Editing a nanobody against a homing endonuclease domain

The target is a homing endonuclease LAGLIDADG domain-containing protein from unclassified Caudoviricetes.

Target sequence: MERVIKTVSFFLKCQGAKDFSINQRNNILYVSCSDKKDAIRELYDFIRFDYNPYHKNVLIPTLKNDFLLSIEVKQ

Starting nanobody (residues are numbered sequentially along each chain): EVQLVESGGGLVRAGGSLRLSCAASLRTLSFSIGVLGWFRQDPGKEREFVAAIRIRNGRTSYPDSVKGRFTISKDNARNAVYLQMNNLKPEDTAVYYCAVLVVDLRDGEFDVYWGQGTQVTVSS

Modelled complex:
């Protein structure tokens, strides 16, 4: 979990976001960002399309709105 | 393992140009680079985002402070990324770091690796 949080934080910084939060509830991360509108949507796209389908990685993103993404981390 | 080597830093007068390079050394069968970014740090301050490129689709991102002056580009053959810095200003003086977000193709784990930094000094 800690590595996923670090990676999401790095990605958001690479979108130019300066004020975002990552809140963990069990195996789910709730990622919010209000200062960079497209950052959440870019993170959603990155998880879905840059993640190679041959991996056993189980990051399941759900886009709640333009400012909020949940990421279920399985395994 | 992933090793990053930065180069191209130095001293330049205001209005001048520099090109920074970041060369990644990785085993291509084991790792895939997702994002490469440049950050800079003034003494005593937090690292500031400067530029990033998403490797899969070539999409770039810049803060307003450098937009139009800095260009990030990639060389797919070398696993290398360049930061072209034009019309440099004294406030661009900083240590510049490259960093990569990679995926380990064996287990799907993500990680971030940072270079050692290269000094850029812009004099008036």
């Amino acid at each position: 979990m800690e590595r996923v949080i670090k990676t999401v934080s790095f990605f958001l910084k690479c979108q130019g976001a300066k004020d975002f939060s990552i809140n963990q509830r069990n195996n789910i991360l709730y990622v919010s960002c209000s200062d960079k509108k497209d950052a959440i949507r870019e993170l959603y796209d990155f998880i879905r399309f840059d993640y190679n389908p041959y991996h056993k990685n189980v990051l399941i993103p759900t886009l709640k709105n333009d400012f909020l993404l949940s990421i279920e981390v399985k395994q | 393992e992933v090793q990053l080597v930065e180069s191209g830093g130095g001293l330049v007068r205001a209005g001048g140009s520099l090109r920074l390079s970041c060369a990644a050394s990785l085993r291509t069968l084991s790792f895939s680079i997702g994002v490469l970014g440049w950050f800079r740090q003034d003494p005593g301050k937090e690292r500031e985002f400067v530029a990033a490129i998403r490797i899969r689709n070539g999409r770039t991102s810049y803060p307003d402070s450098v937009k139009g002056r800095f260009t990030i580009s990639k060389d797919n053959a070398r696993n290398a990324v360049y930061l072209q810095m034009n019309n440099l200003k004294p406030e661009d003086t900083a240590v510049y770091y490259c960093a990569v977000l990679v995926v380990d193709l064996r287990d799907g784990e993500f990680d971030v690796y940072w270079g050692q930094g290269t000094q850029v000094t812009v004099s008036s």

Every structure and binding effect here is a computer prediction, not a measurement.

1. Problem: What does R56Y do in the binder's CDR2? Solution: It is predicted to impair binding. Arginine forms salt bridges with target D45 and D50 and rests against target F49, whereas tyrosine only packs against D50. Binder R54 also loses D45, so this acidic patch probably misses the positive charge.

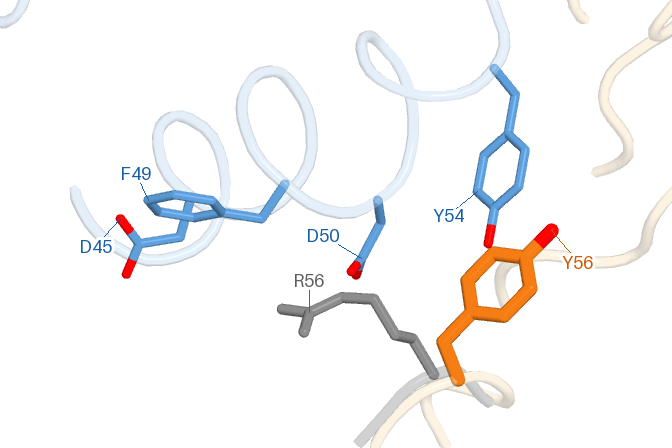
R56Y near target D45, F49 and D50, with the old side chain gray, the new one orange and target residues blue. In every panel, a dashed line is a polar contact in that particular model; the text counts only contacts that most of the models share.

2. Problem: How does S61D, also in CDR2, fare? Solution: Predicted affinity is lower. Serine hydrogen-bonds to the backbone of target C14, while aspartate only grazes the area. A likely reason is that a carboxylate cannot donate a hydrogen bond as a hydroxyl can.

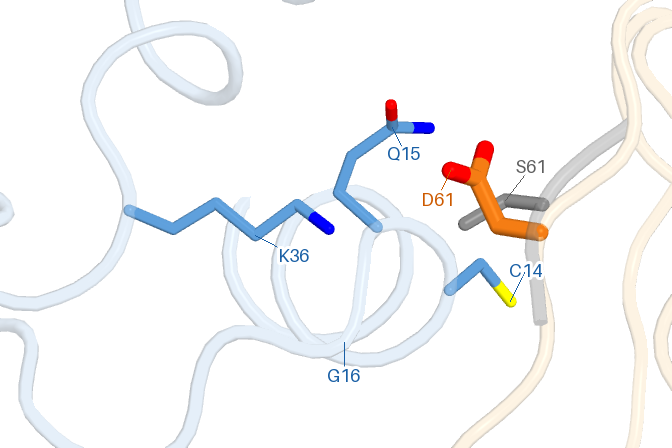
S61D with target C14, Q15 and K36.

3. Problem: What happens with V100L, L101R and D104L in CDR3? Solution: The mutant is predicted to bind more weakly. R101 gains hydrogen bonds to target R3 and T7 but gives up leucine's contact with target F46, and it brings charge to a largely hydrophobic spot. Position 100 stays marginal and L104 reaches target Y54. No single edit can be blamed.

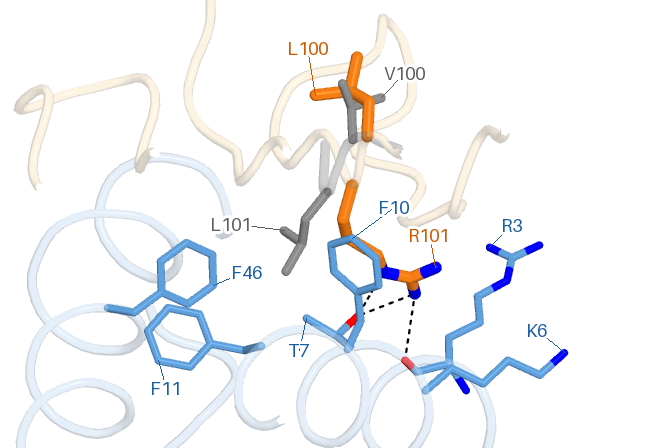
L101R and V100L with target R3, T7, F10 and F46.

4. Problem: What about the CDR3 edits L101F, E109S and D111E? Solution: Together they are predicted to be severely damaging. F101 keeps leucine's partners, target T7, F10 and F46, and position 109 remains peripheral. E111 loses aspartate's salt bridge with target K6 and its contact with R3, suggesting that length matters as well as charge.

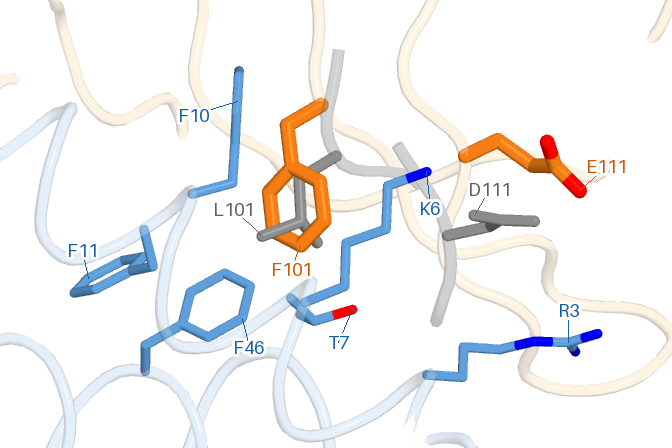
L101F and D111E with target R3, K6, T7, F10 and F46.

5. Problem: How do R54Y and R56H in CDR2 combine with F110Y in CDR3? Solution: They are predicted to be tolerated, with no real gain, and are not kept. The arginines' salt bridges vanish, but binder Y54 packs against target F11 and C14 and hydrogen-bonds to C14 and Q15. Binder Y110 adds a backbone hydrogen bond to target H55. These gains may offset the losses.

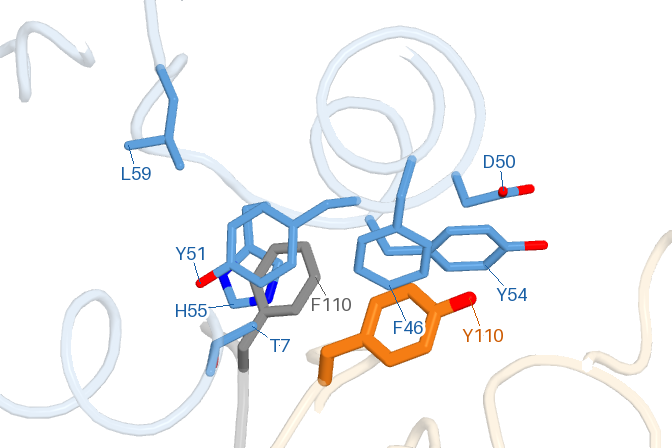
F110Y with target F46, Y51 and H55.

6. Problem: What is the effect of R59G in CDR2? Solution: It is expected to hurt. Arginine lies against target E42 and pairs with its charge, while glycine has no side chain to offer. No other contact changes, which points to that pairing as useful.

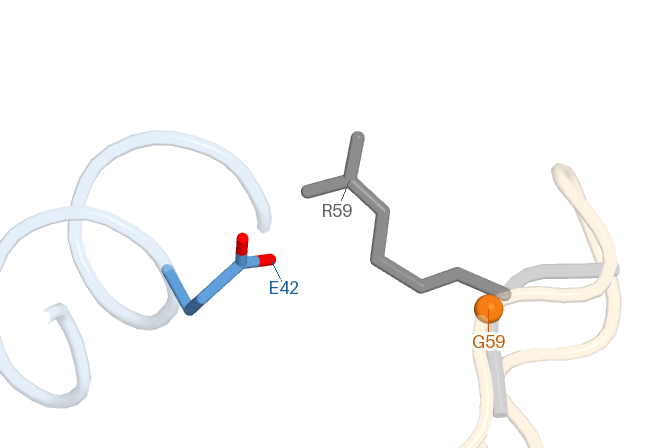
R59G with target E42.

7. Problem: What does G34S do in CDR1? Solution: It is predicted to improve binding, and this mutant becomes the best design so far. The contacts do not explain why. Both residues merely brush target F46 and D50, and binder V35 and G108 actually lose interactions.

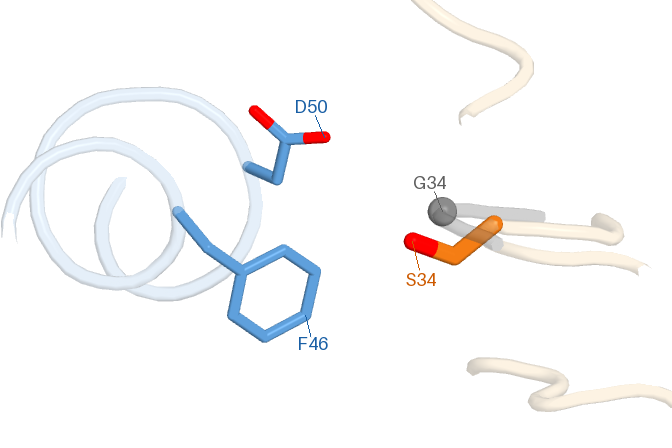
G34S with target F46 and D50.

8. Problem: And S34T at the same position? Solution: Predicted affinity is about the same, so serine stays. Threonine adds a methyl group but remains just as loosely associated with target F46 and D50.

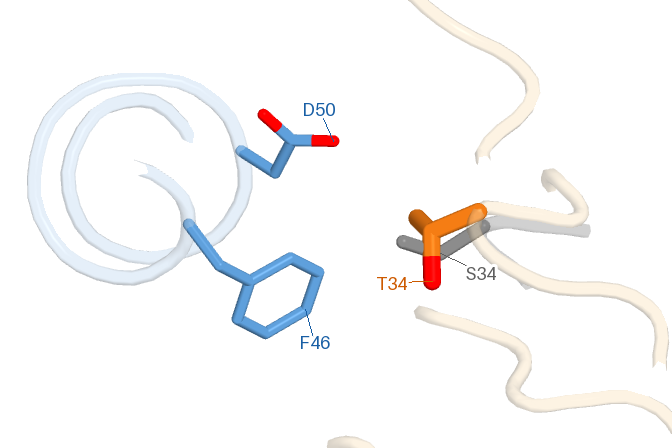
S34T with target F46 and D50.

9. Problem: How do L101Y and F110Y fare in CDR3? Solution: The pair is predicted to be damaging. Y101 touches the same residues as leucine. Y110 leaves target T7 and gains hydrogen bonds to target R3 and Y51, while binder R54 and S61 lose contacts. The added hydroxyls may not repay the cost of shedding water.

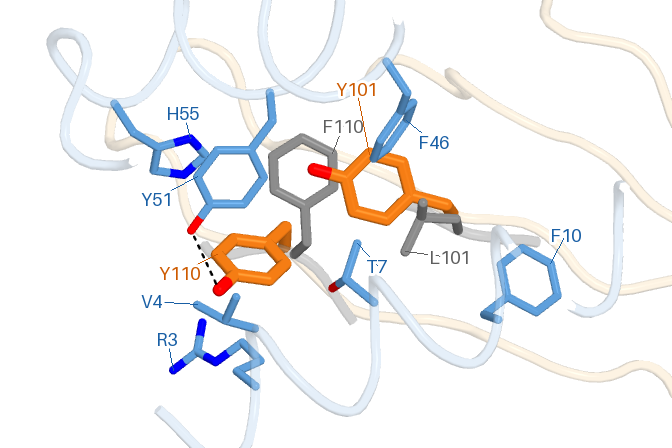
F110Y and L101Y with target R3, T7, F10, F46 and Y51.

10. Problem: What follows from A52M in CDR2 with R106S and G108T in CDR3? Solution: Weaker binding is predicted. T108 gains contacts with target Y54 and H55, and position 106 stays off the interface. M52 meets target C14 as alanine does, but binder V35 loses its place there, hinting at crowding.

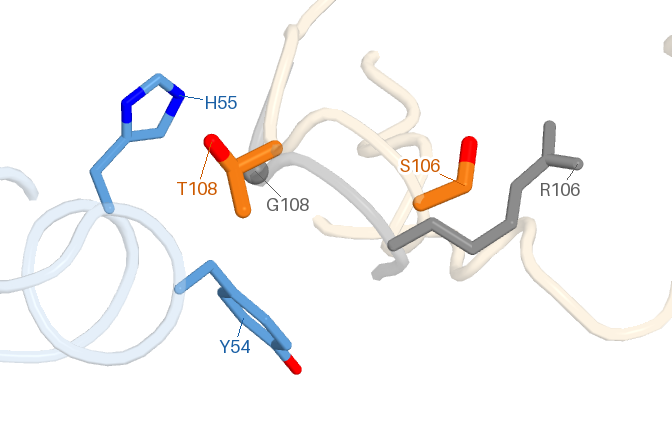
G108T and R106S with target Y54 and H55.

11. Problem: What about reverting with S34G while adding V103M and F110M in CDR3? Solution: The combination is predicted to be advantageous and becomes the best design so far. M110 gives up target T7, keeps Y51, and gains F46, H55 and a backbone hydrogen bond to H55. M103 takes over valine's contact with target Y54, and G34 stays marginal. Flexible methionines may suit this aromatic surface, though the credit cannot be divided.

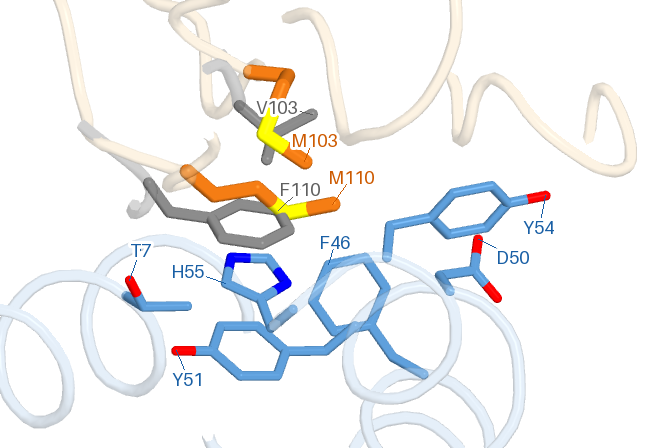
F110M and V103M with target F46, Y51, Y54 and H55.

12. Problem: How do V35L, R54H and M103F, one in each CDR, act together? Solution: They are expected to hurt. Binder H54 offers a hydrogen bond to target D50 in place of arginine's salt bridges with E42, D45 and D50. L35 trades target F46 for F10, and F103 moves from target Y54 to F46, D50 and Y51. The lost charge pairing is a plausible cause.

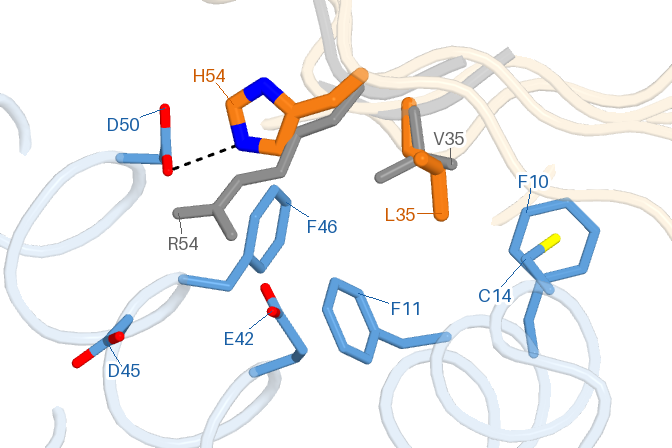
R54H and V35L with target F10, E42, D45, F46 and D50.

13. Problem: What does M110R do in CDR3? Solution: Predicted affinity falls. Methionine nestles against target F46, Y51 and H55, but arginine finds no lasting partner. Binder D107 and D111 also lose salt bridges to target R3 and K6. An aromatic patch near basic residues is probably a poor home for positive charge.

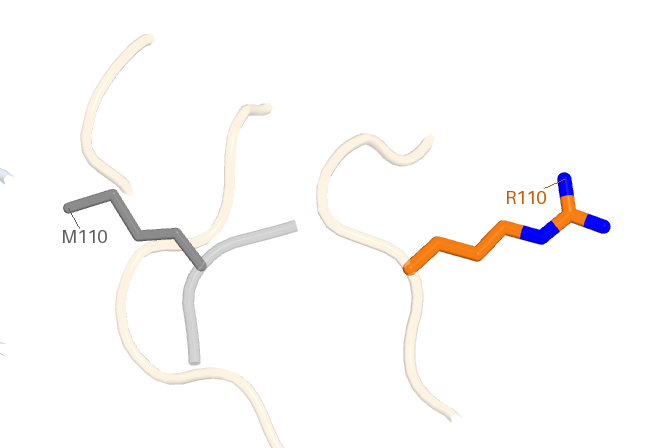
M110R, with the old binder laid onto the new pose and no target residue close enough to draw.

14. Problem: What happens when R54Y is paired with D107S in CDR3? Solution: The mutant is predicted to bind more weakly. Binder Y54 again leaves the acidic patch for target F11, C14 and Q15, and S107 drops aspartate's salt bridge with target R3. R54Y also appears in the tolerated fifth mutant, so its effect may depend on the accompanying edits.

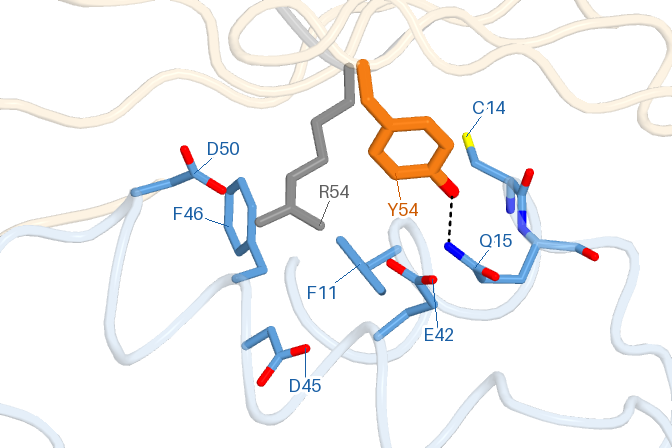
R54Y with target F11, Q15, E42, D45 and D50.

15. Problem: How does R56M fare with A99V and L101F in CDR3? Solution: The set is predicted to impair binding. Uncharged M56 touches target D50 but cannot keep the salt bridges. V99 still meets target F10, while F101 exchanges F46 for F11. Lost charge and added bulk could both contribute.

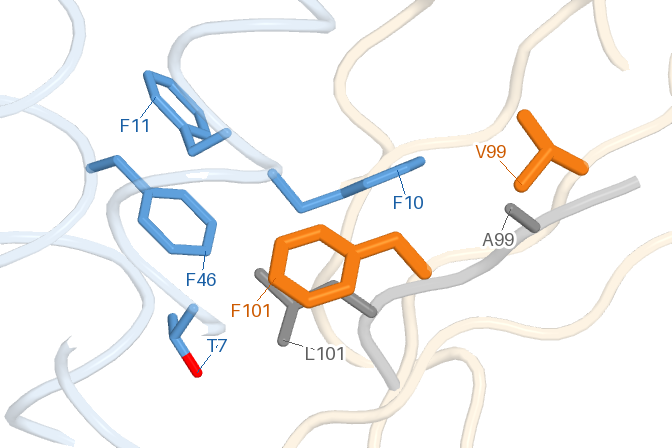
L101F and A99V with target F10, F11 and F46.

16. Problem: What do T28S in CDR1 and E109L in CDR3 do? Solution: They are expected to help, and both enter the best design so far. Glutamate only skims the target, whereas leucine packs against target R3, H55 and K56. Binder G108 gains a backbone hydrogen bond with target K56, although binder D107 loses R3. Position 28 makes no steady contact, so E109L is the likelier cause, but it is not tested alone.

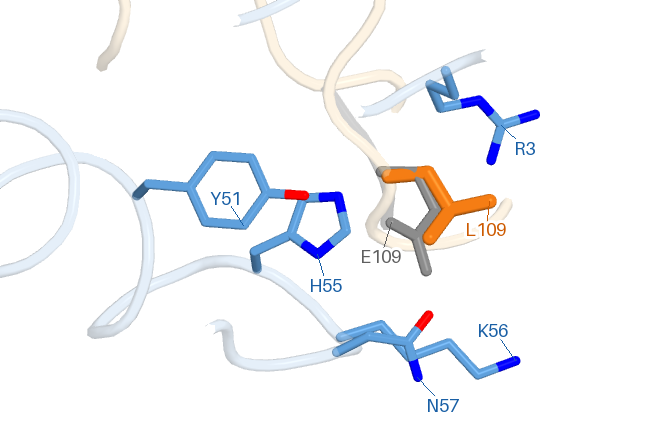
E109L with target R3, H55 and K56.

17. Problem: What about replacing glycines with G34R and G108A? Solution: Predicted affinity is lower. R34 gains contact with target F46 and a salt bridge with D50, but its binder neighbors I33 and V35 lose packing. A108 meets target Y51, H55 and V58 while giving up the backbone bond to target K56. The larger residues may shift the loops.

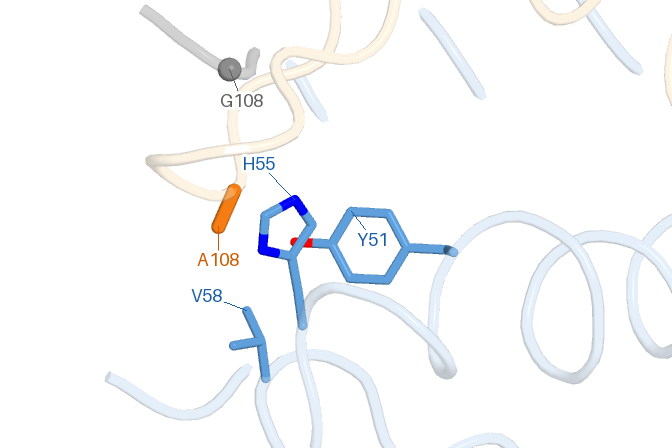
G108A with target Y51, H55 and V58, the old binder laid onto the new pose.

18. Problem: How do R56K, L101I and M103Y combine? Solution: The mutant is predicted to bind far more weakly. Binder K56 keeps the charge but not the salt bridges to target D45 and D50, perhaps because lysine is shorter. I101 retains leucine's partners and adds target F11. Y103 leaves target Y54 for D50, Y51 and H55, and binder I33 and G108 lose contacts, suggesting a wider rearrangement.

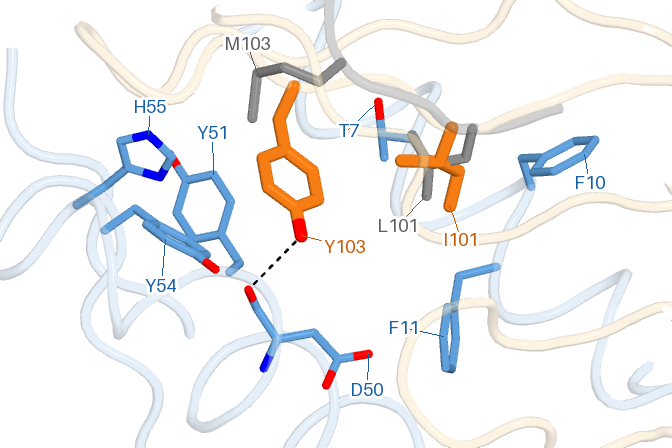
L101I and M103Y with target F10, F11, D50, Y51 and H55.

19. Problem: What does L101F do alone? Solution: It is predicted to be damaging. The ring keeps target T7, F10 and F46 and adds Y51, but binder I33 loses target D50 and binder L109 loses target H55. Its bulk may disturb the fit elsewhere.

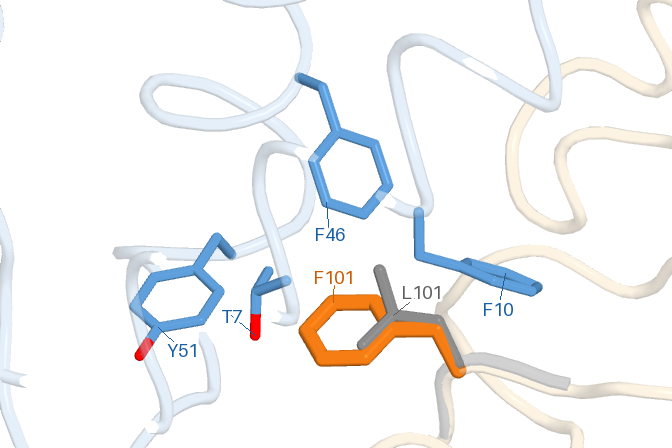
L101F with target T7, F10, F46 and Y51.

The best design overall is the sixteenth mutant, which carries T28S, V103M, E109L and F110M. It is predicted to bind much more tightly than the starting nanobody, with a confidently modelled interface.

Final sequence: EVQLVESGGGLVRAGGSLRLSCAASLRSLSFSIGVLGWFRQDPGKEREFVAAIRIRNGRTSYPDSVKGRFTISKDNARNAVYLQMNNLKPEDTAVYYCAVLVMDLRDGLMDVYWGQGTQVTVSS

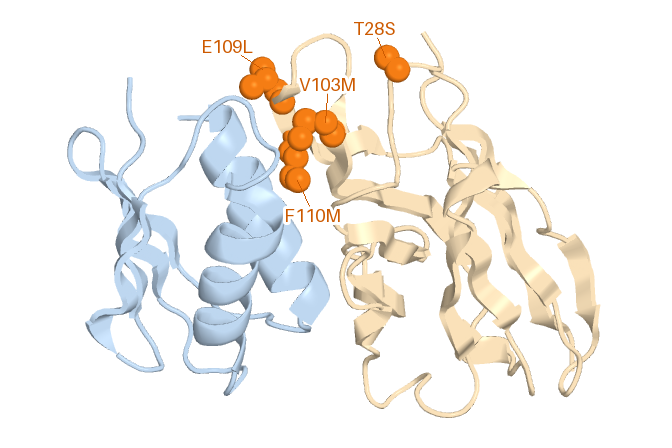
The final complex, with the target pale blue, the binder pale orange and side chains that differ from the start as orange spheres.

The predictions favor hydrophobic cover for the target's helical face around T7, F10, F11, C14 and F46. Binder V35, A52, A99, L101 and V112 supply it, along with framework F39, F49 and W114. Leucine is the preferred residue at 101, and binder S61 adds a small hydrogen-bond donor beside target C14.

They also favor matched charges: binder arginines at 54, 56 and 59 for target E42, D45 and D50, and aspartate at 111 for target R3 and K6. Only one mutant replaces any of these arginines without a predicted loss, and it makes new contacts elsewhere.

Around target Y51 to K56, the favored pattern is flexible nonpolar side chains, with binder M103, L109 and M110 alongside a glycine at 108. The predictions argue against an aromatic ring at binder position 101, arginine at 110, aspartate at 61, and removing the CDR2 charges without compensation.